A nanobody against a bacterial J domain

The target is a J domain-containing protein from the candidate phyla of bacteria, and the sequence used here may be just one domain of it. The site spans several helices and a loop near the N terminus, mixing charged side chains with hydrophobic ones.

Target sequence: MDHFEVFGLPRRLGIDAAELQRAFYELSRRSHPDFHQAAPPERQAEILEASARLNAAYRVLRDPIARVEYLVRLEEGRDTKEGATVKPKAPPELL

Starting nanobody: QVQLVESGGGLVQPGRSLRLSCAASGYTLSDDANAWYRQAPGKQRELVASITLSGNTNYADSVKGRFTISRDNGKNTVYLQMNSLKPEDTAVYYCNVRLMNYWGQGTQVTVSS

This is the structural model for those sequences.
Amino acid sequence: MDHFEVFGLPRRLGIDAAELQRAFYELSRRSHPDFHQAAPPERQAEILEASARLNAAYRVLRDPIARVEYLVRLEEGRDTKEGATVKPKAPPELL
Amino acid sequence: QVQLVESGGGLVQPGRSLRLSCAASGYTLSDDANAWYRQAPGKQRELVASITLSGNTNYADSVKGRFTISRDNGKNTVYLQMNSLKPEDTAVYYCNVRLMNYWGQGTQVTVSS
């Protein structure tokens, strides 16, 4: 899962910064561990992983320079078979 | 606990339409971005359509103008309207909740004369 996919955004430089910030804020509130302490441990672990993905994605995409560098690396990985893949691949059948 | 159940697949002739549904339980779909993926035999799973928290939509080039993703928050359901179906659209279609990375079991779509 690449950082654009975390937000459901297309892979491009032109993204609405205000929309990105609002999405990050709302997702952060929904995935905050303090609001899920009563959830089963497995669900709490999923929330921690989601929160980590969200923060990493936002750190890159909020910064136009980091976003450009990230997008270049995605395109280099698409043109080569390098292990620097960023697309999520989690078909249920492989579980 | 969290369950995503796709439905609405089937066998149809080229040029026809189908509407896929993904009903969620144990999770509110509007709390995350949602997506439809597809996987044809012998191929990797590919993104077809996505919808953001604010309702903005994005599509793979191969389906633009033919497919429409939408969400009904009252039914906790996300849809994929598939028009002008082609044999190349034959695949298992999966719904996905993006940030939490939840997947459905998939529904088969077969486009053949």

Both chains are numbered sequentially, with no antibody numbering scheme. All structures and outcomes here are computed, and none has been confirmed by experiment. Each trial edits the parent sequence, meaning the best design so far, and is compared with it.

The first trial is D31S in CDR1, where the aspartate lies against target R30 and forms a salt bridge with it. The edit is predicted to be harmless, and the parent sequence stays as it is. Serine still touches R30, so the charge pairing seems to add little.

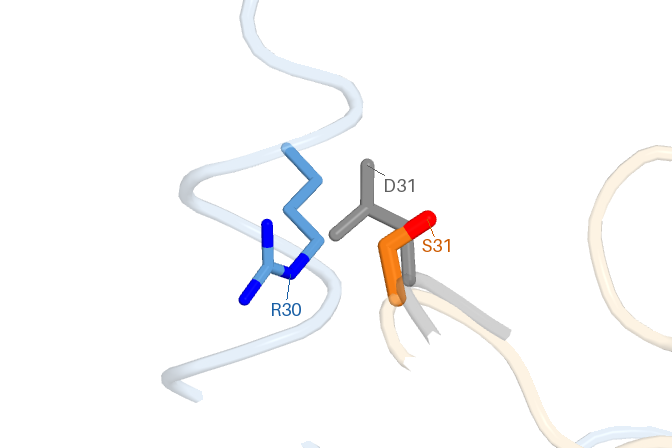
D31S beside target R30, with the old side chain in gray, the new one in orange and target residues in blue. Only one of the repeated predictions is pictured each time, with dashes for its possible hydrogen bonds; only those that persist from model to model count as bonds in the text.

R98K changes a CDR3 arginine that rests on target E5, forms a salt bridge with it and hydrogen bonds to its backbone. The result is a better predicted binder and becomes the parent sequence. Lysine keeps the contact and the salt bridge but loses the backbone bond, while binder K64 ends up near the like charge of target R12. Neither change explains the gain, though a slimmer side chain may fit more easily.

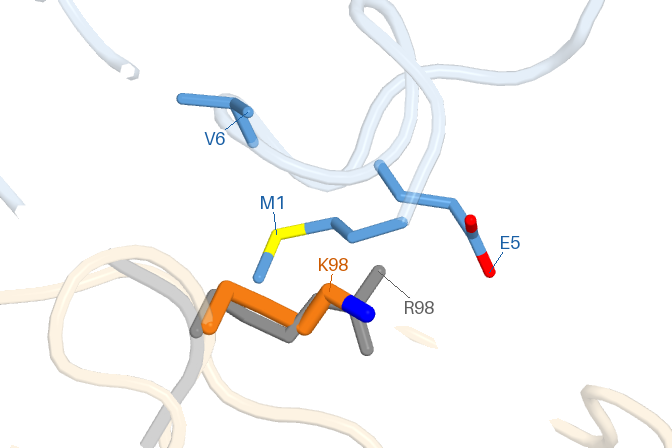
R98K with target M1, E5 and V6.

In CDR2, S50L replaces a serine that sits against target G8 and hydrogen bonds to its backbone. This is predicted to be severely damaging. The nanobody no longer has a reliable placement, probably because leucine cannot make that bond and is too bulky for so close an approach to the loop.

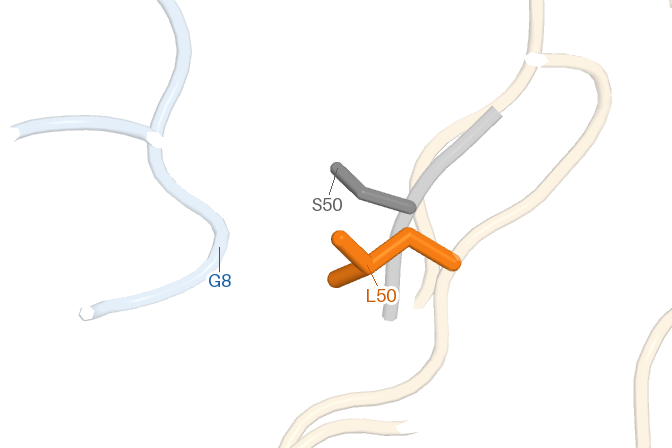
S50L with target G8.

L99N alters a CDR3 leucine that nestles among target L27, A50 and L54 while its backbone hydrogen bonds to target R53. The variant is a much poorer predicted binder, and its position on the target becomes uncertain. A polar amide is likely a poor substitute on this hydrophobic patch.

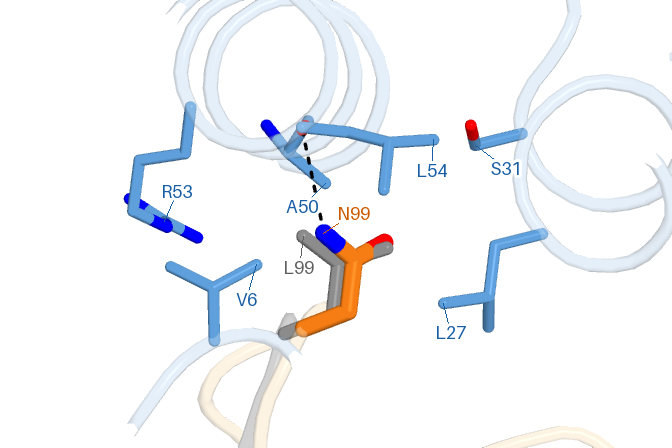
L99N with target residues including L27, A50, R53 and L54.

N56R and N58V come together in CDR2. N56 hydrogen bonds to target E19, and N58 bonds to the backbone of target G8 and touches P10. The pair is predicted to be harmful. Arginine forms a salt bridge with E19 and valine keeps the P10 contact, but the pose shifts, the G8 bond from position 58 is gone, and binder S54 lets go of E19. The lost hydrogen bonds may outweigh the new charge pair, though either edit could be responsible.

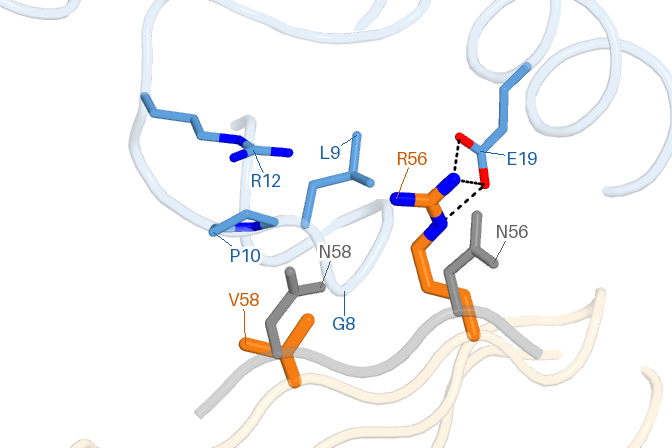
N56R and N58V with target residues including G8, P10 and E19.

The next trial combines N56S, at the asparagine bonded to target E19, with K98Q, at the lysine paired with target E5. Together they are predicted to be advantageous, and both are carried forward. Serine keeps the E19 bond. Glutamine gives up the salt bridge but hydrogen bonds to the backbone at target E5 and G8, and framework Y37 of the binder now leans on E5. Backbone bonds may suit this spot better than charge does, but the credit cannot be divided between the edits.

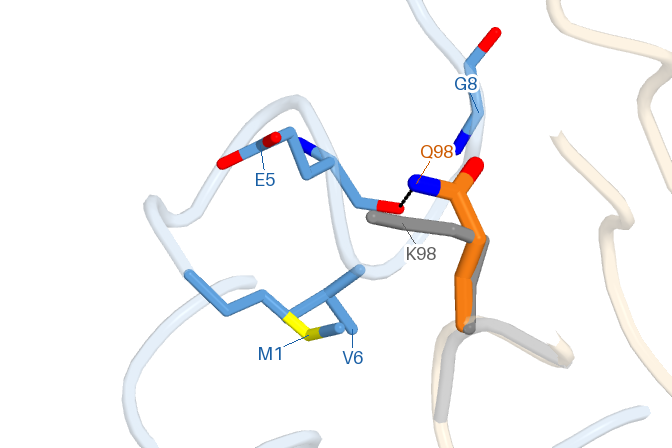
K98Q with target M1, E5, V6 and G8.

G26Q changes a CDR1 glycine that only grazes target R43, and the accompanying L53G removes a CDR2 leucine lying across target E26 and L27. This gives a poorer predicted binder. Glutamine still only brushes R43, and the new glycine makes no lasting contact. The nanobody shifts, gaining framework contacts with target E5 and L9 but losing the hold of CDR1 on target R30. Losing the leucine's packing is a plausible cause, although it is not tested alone.

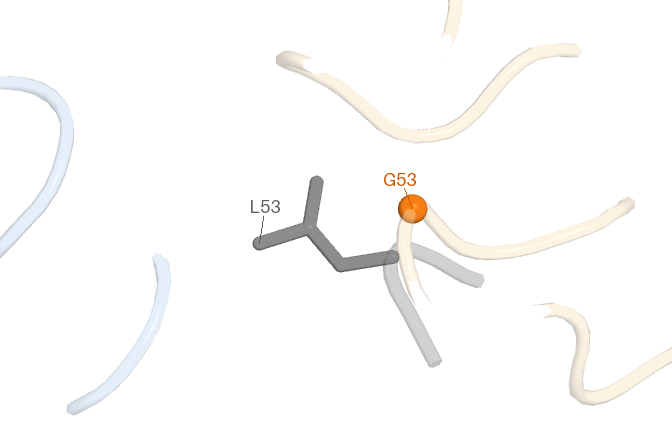
L53G, with the old binder laid onto the new pose and no target residue close enough to be drawn.

L53F puts an aromatic ring in place of that same leucine on target E26 and L27. The prediction is that this is harmful. Phenylalanine touches target A23 and E26 but leaves L27, and two hydrogen bonds disappear, from binder T52 to target E19 and from binder Q98 to target G8. The ring seems to fit the helix surface less well than leucine does.

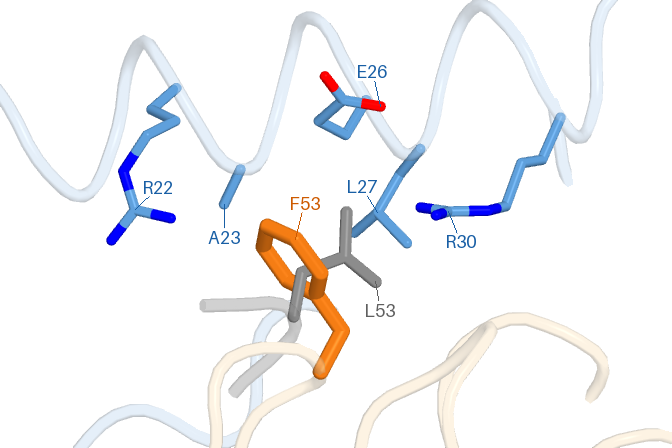
L53F with target residues including A23, E26 and L27.

At the base of CDR3, N96F enlarges an asparagine that has only a glancing contact with target M1. The edit is predicted to be very damaging. No dependable complex emerges, which suggests there is too little room for a ring near the target's N terminus.

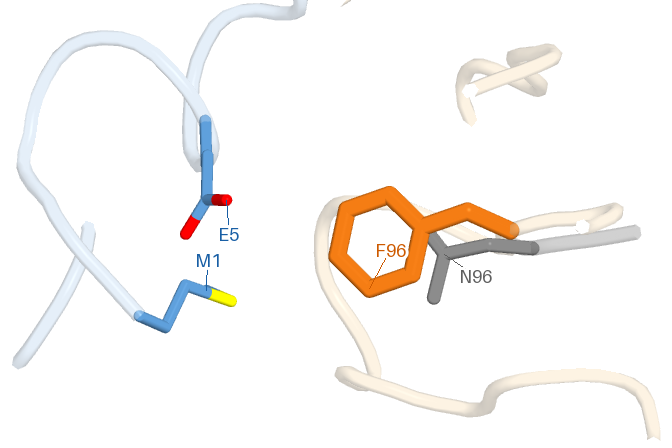
N96F with target M1 and E5.

Q98I and L99E change neighbors in CDR3: the glutamine bonded to the backbone of target E5 and G8, and the leucine on target L27, A50 and L54. The double mutant is a far poorer predicted binder, with no trustworthy pose. Isoleucine cannot make side-chain hydrogen bonds and glutamate brings charge to a hydrophobic patch, so either could account for it.

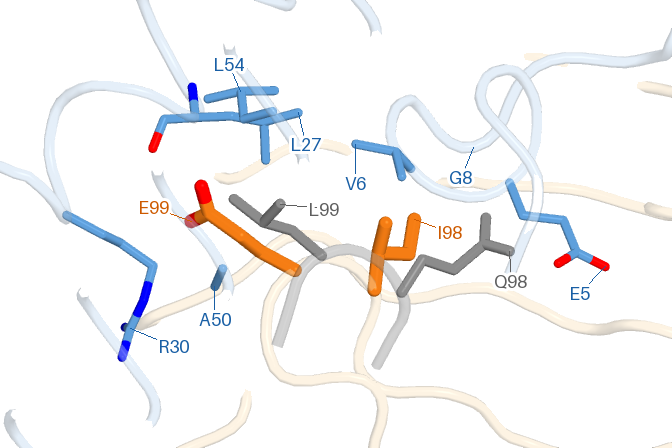
Q98I and L99E with target residues including E5, G8, L27, A50 and L54.

S30D edits a CDR1 serine whose backbone hydrogen bonds to target R30. It is predicted to be harmful. The backbone bond survives, no salt bridge forms, and binder L53 loses touch with target E26. These contacts offer no clear explanation.

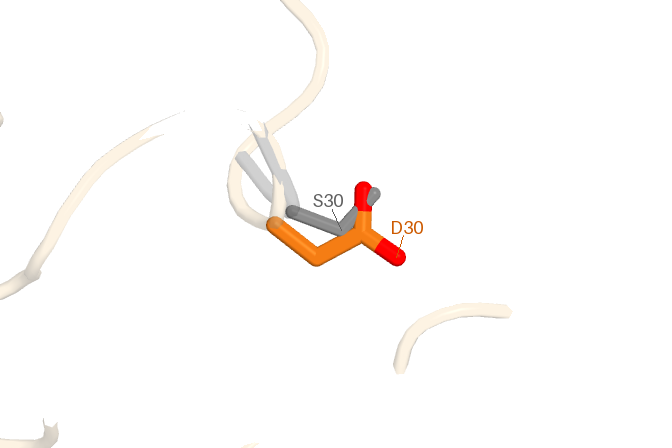
S30D, with no target residue close enough to be drawn.

S56R, on its own, replaces the serine that hydrogen bonds to target E19. The outcome is a poorer predicted binder. Arginine makes a salt bridge with E19, but binder T52 loses its bond to that glutamate, and binder S30 loses its bond to target R30. A long side chain here appears to unsettle the shorter hydrogen bonds around E19.

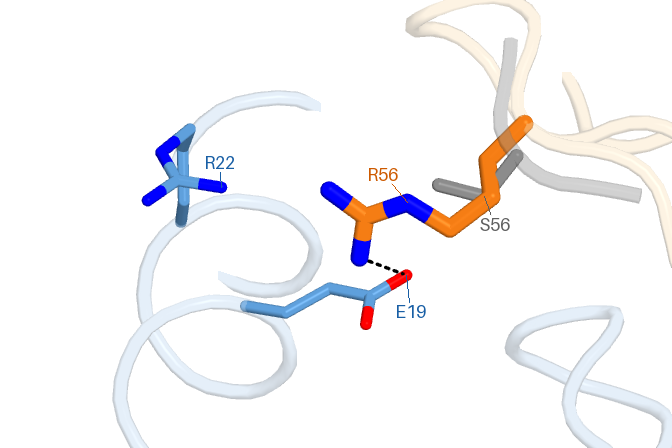
S56R with target E19 and R22.

N34V, at a CDR1 residue with no consistent target contact, is paired with M100W, at a CDR3 methionine resting on target E46. The combination is predicted to be highly damaging. Valine remains out of contact, while tryptophan spreads over target S31, R43, I47 and A50. Other contacts rearrange, and the bonds from binder S30 to target R30 and from binder Q98 to target G8 are lost. The ring may push the interface out of register, or valine may disturb the nanobody itself.

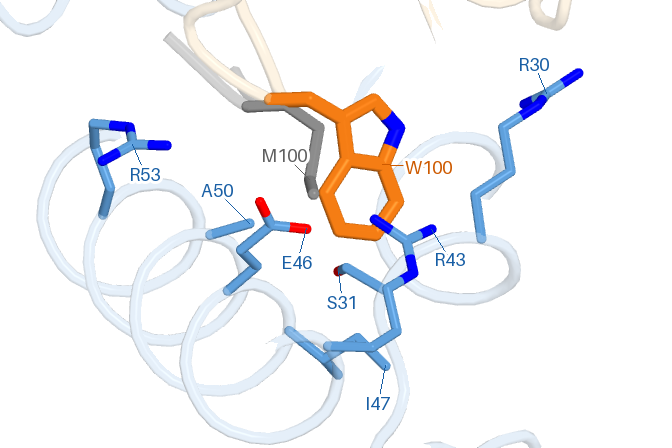
M100W with target residues including S31, R43, E46, I47 and A50.

L99Y returns to the leucine seated on target L27, A50 and L54. This edit is predicted to be harmful. Tyrosine keeps those contacts and the backbone bond to target R53 and adds a hydrogen bond to target S31, while binder S30 loses its bond to target R30. It retains a pose where asparagine does not, so the patch seems to need a nonpolar surface, preferably of leucine's size.

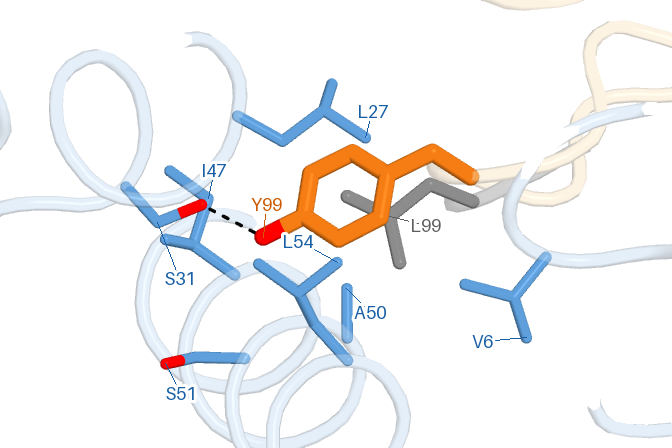
L99Y with target residues including L27, S31, A50 and L54.

D31E lengthens the aspartate that forms a salt bridge with target R30. The change is predicted to be tolerated, without displacing the parent sequence. Glutamate touches R30 but makes no salt bridge, which, like the serine result, suggests that the bridge is dispensable.

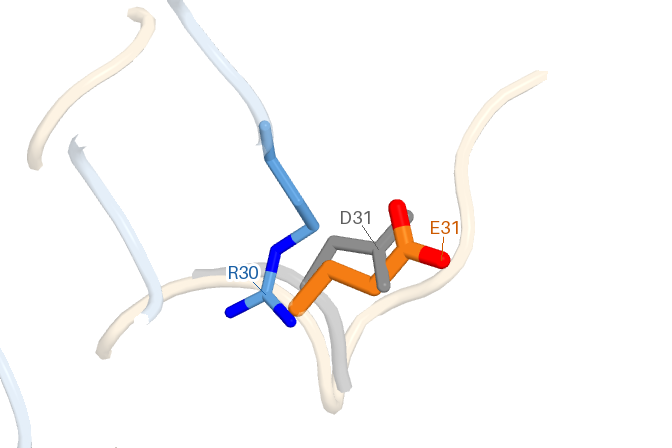
D31E with target R30.

T52N and S56K alter two CDR2 residues that hydrogen bond to target E19, with T52 also touching target G8. They yield a poorer predicted binder. Asparagine keeps the E19 bond and lysine adds a salt bridge, but position 52 leaves G8, and binder S50 and N58 both lose their bonds to its backbone. Loosening that loop is the likely cost. The result echoes S56R, though T52N may contribute.

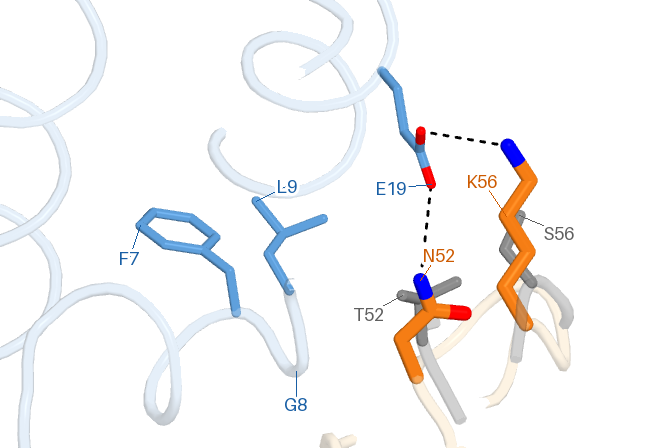
T52N and S56K with target F7, G8, L9 and E19.

Y102D replaces a CDR3 tyrosine that lies against target E46 and hydrogen bonds to it. The edit is predicted to be strongly damaging. Aspartate forms a salt bridge with target R43 but sits close to the negative charge of E46, and binder N58 loses its bond to target G8. Repulsion and the missing ring probably outweigh the new pairing.

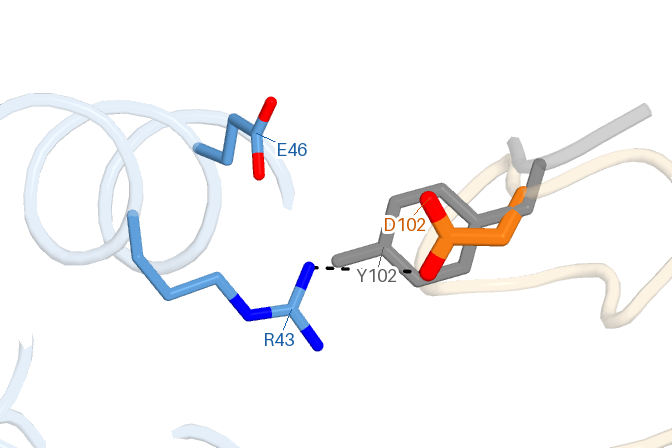
Y102D with target R43 and E46.

N96S shortens the asparagine that just brushes target M1. The variant is a much better predicted binder and becomes the parent sequence. Serine has no persistent target contact, but binder Q98 now settles against target M1 and V6, at the price of its G8 bond, and binder N101 leaves M1. Taken with N96F, this suggests that a small residue leaves room for CDR3 to seat well.

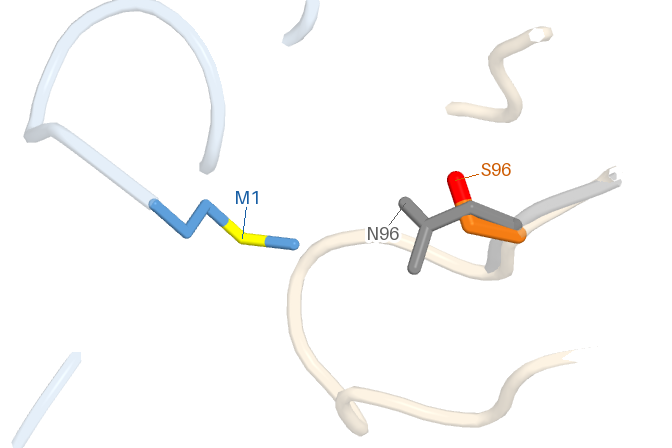
N96S with target M1.

The best design overall carries N56S, N96S and R98Q, the last by way of lysine. It is a far better predicted binder than the starting nanobody, with a confidently modelled interface.

Final nanobody: QVQLVESGGGLVQPGRSLRLSCAASGYTLSDDANAWYRQAPGKQRELVASITLSGSTNYADSVKGRFTISRDNGKNTVYLQMNSLKPEDTAVYYCSVQLMNYWGQGTQVTVSS

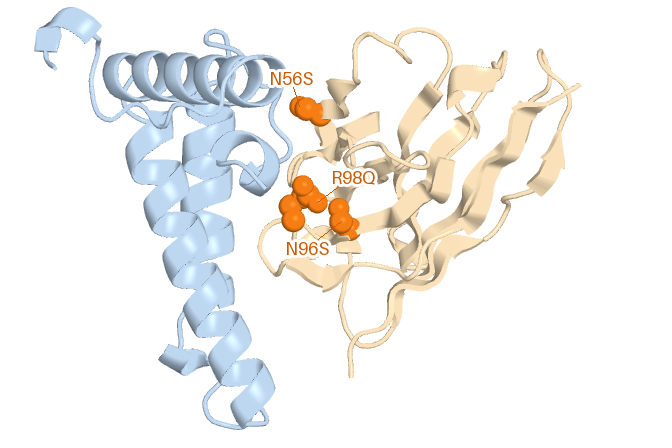
The whole final complex, with the target in pale blue, the binder in pale orange and the side chains that differ from the start as orange spheres.

The predictions favor a binder that combines short hydrogen bonds with well-sized hydrophobic packing. In CDR2, small polar side chains such as S50, T52, S54, S56 and N58 suit the backbone of target G8 and the carboxylate of target E19, while leucine at 53 covers target A23, E26 and L27. In CDR3, they favor leucine at 99 on target L27, A50 and L54, tyrosine at 102 against target R43 and E46, and a small residue at 96. The best design also has glutamine at 98 beside target E5, and binder position 31 is permissive.

The predictions disfavor bulk at binder positions 50 and 96, aromatic rings at 53 and 99, a small polar residue at 99, long cations at 56, and aspartate at 30 or 102. Added salt bridges bring no predicted gain in these trials, so the things to preserve are a close fit and the hydrogen bonds around target G8 and E19.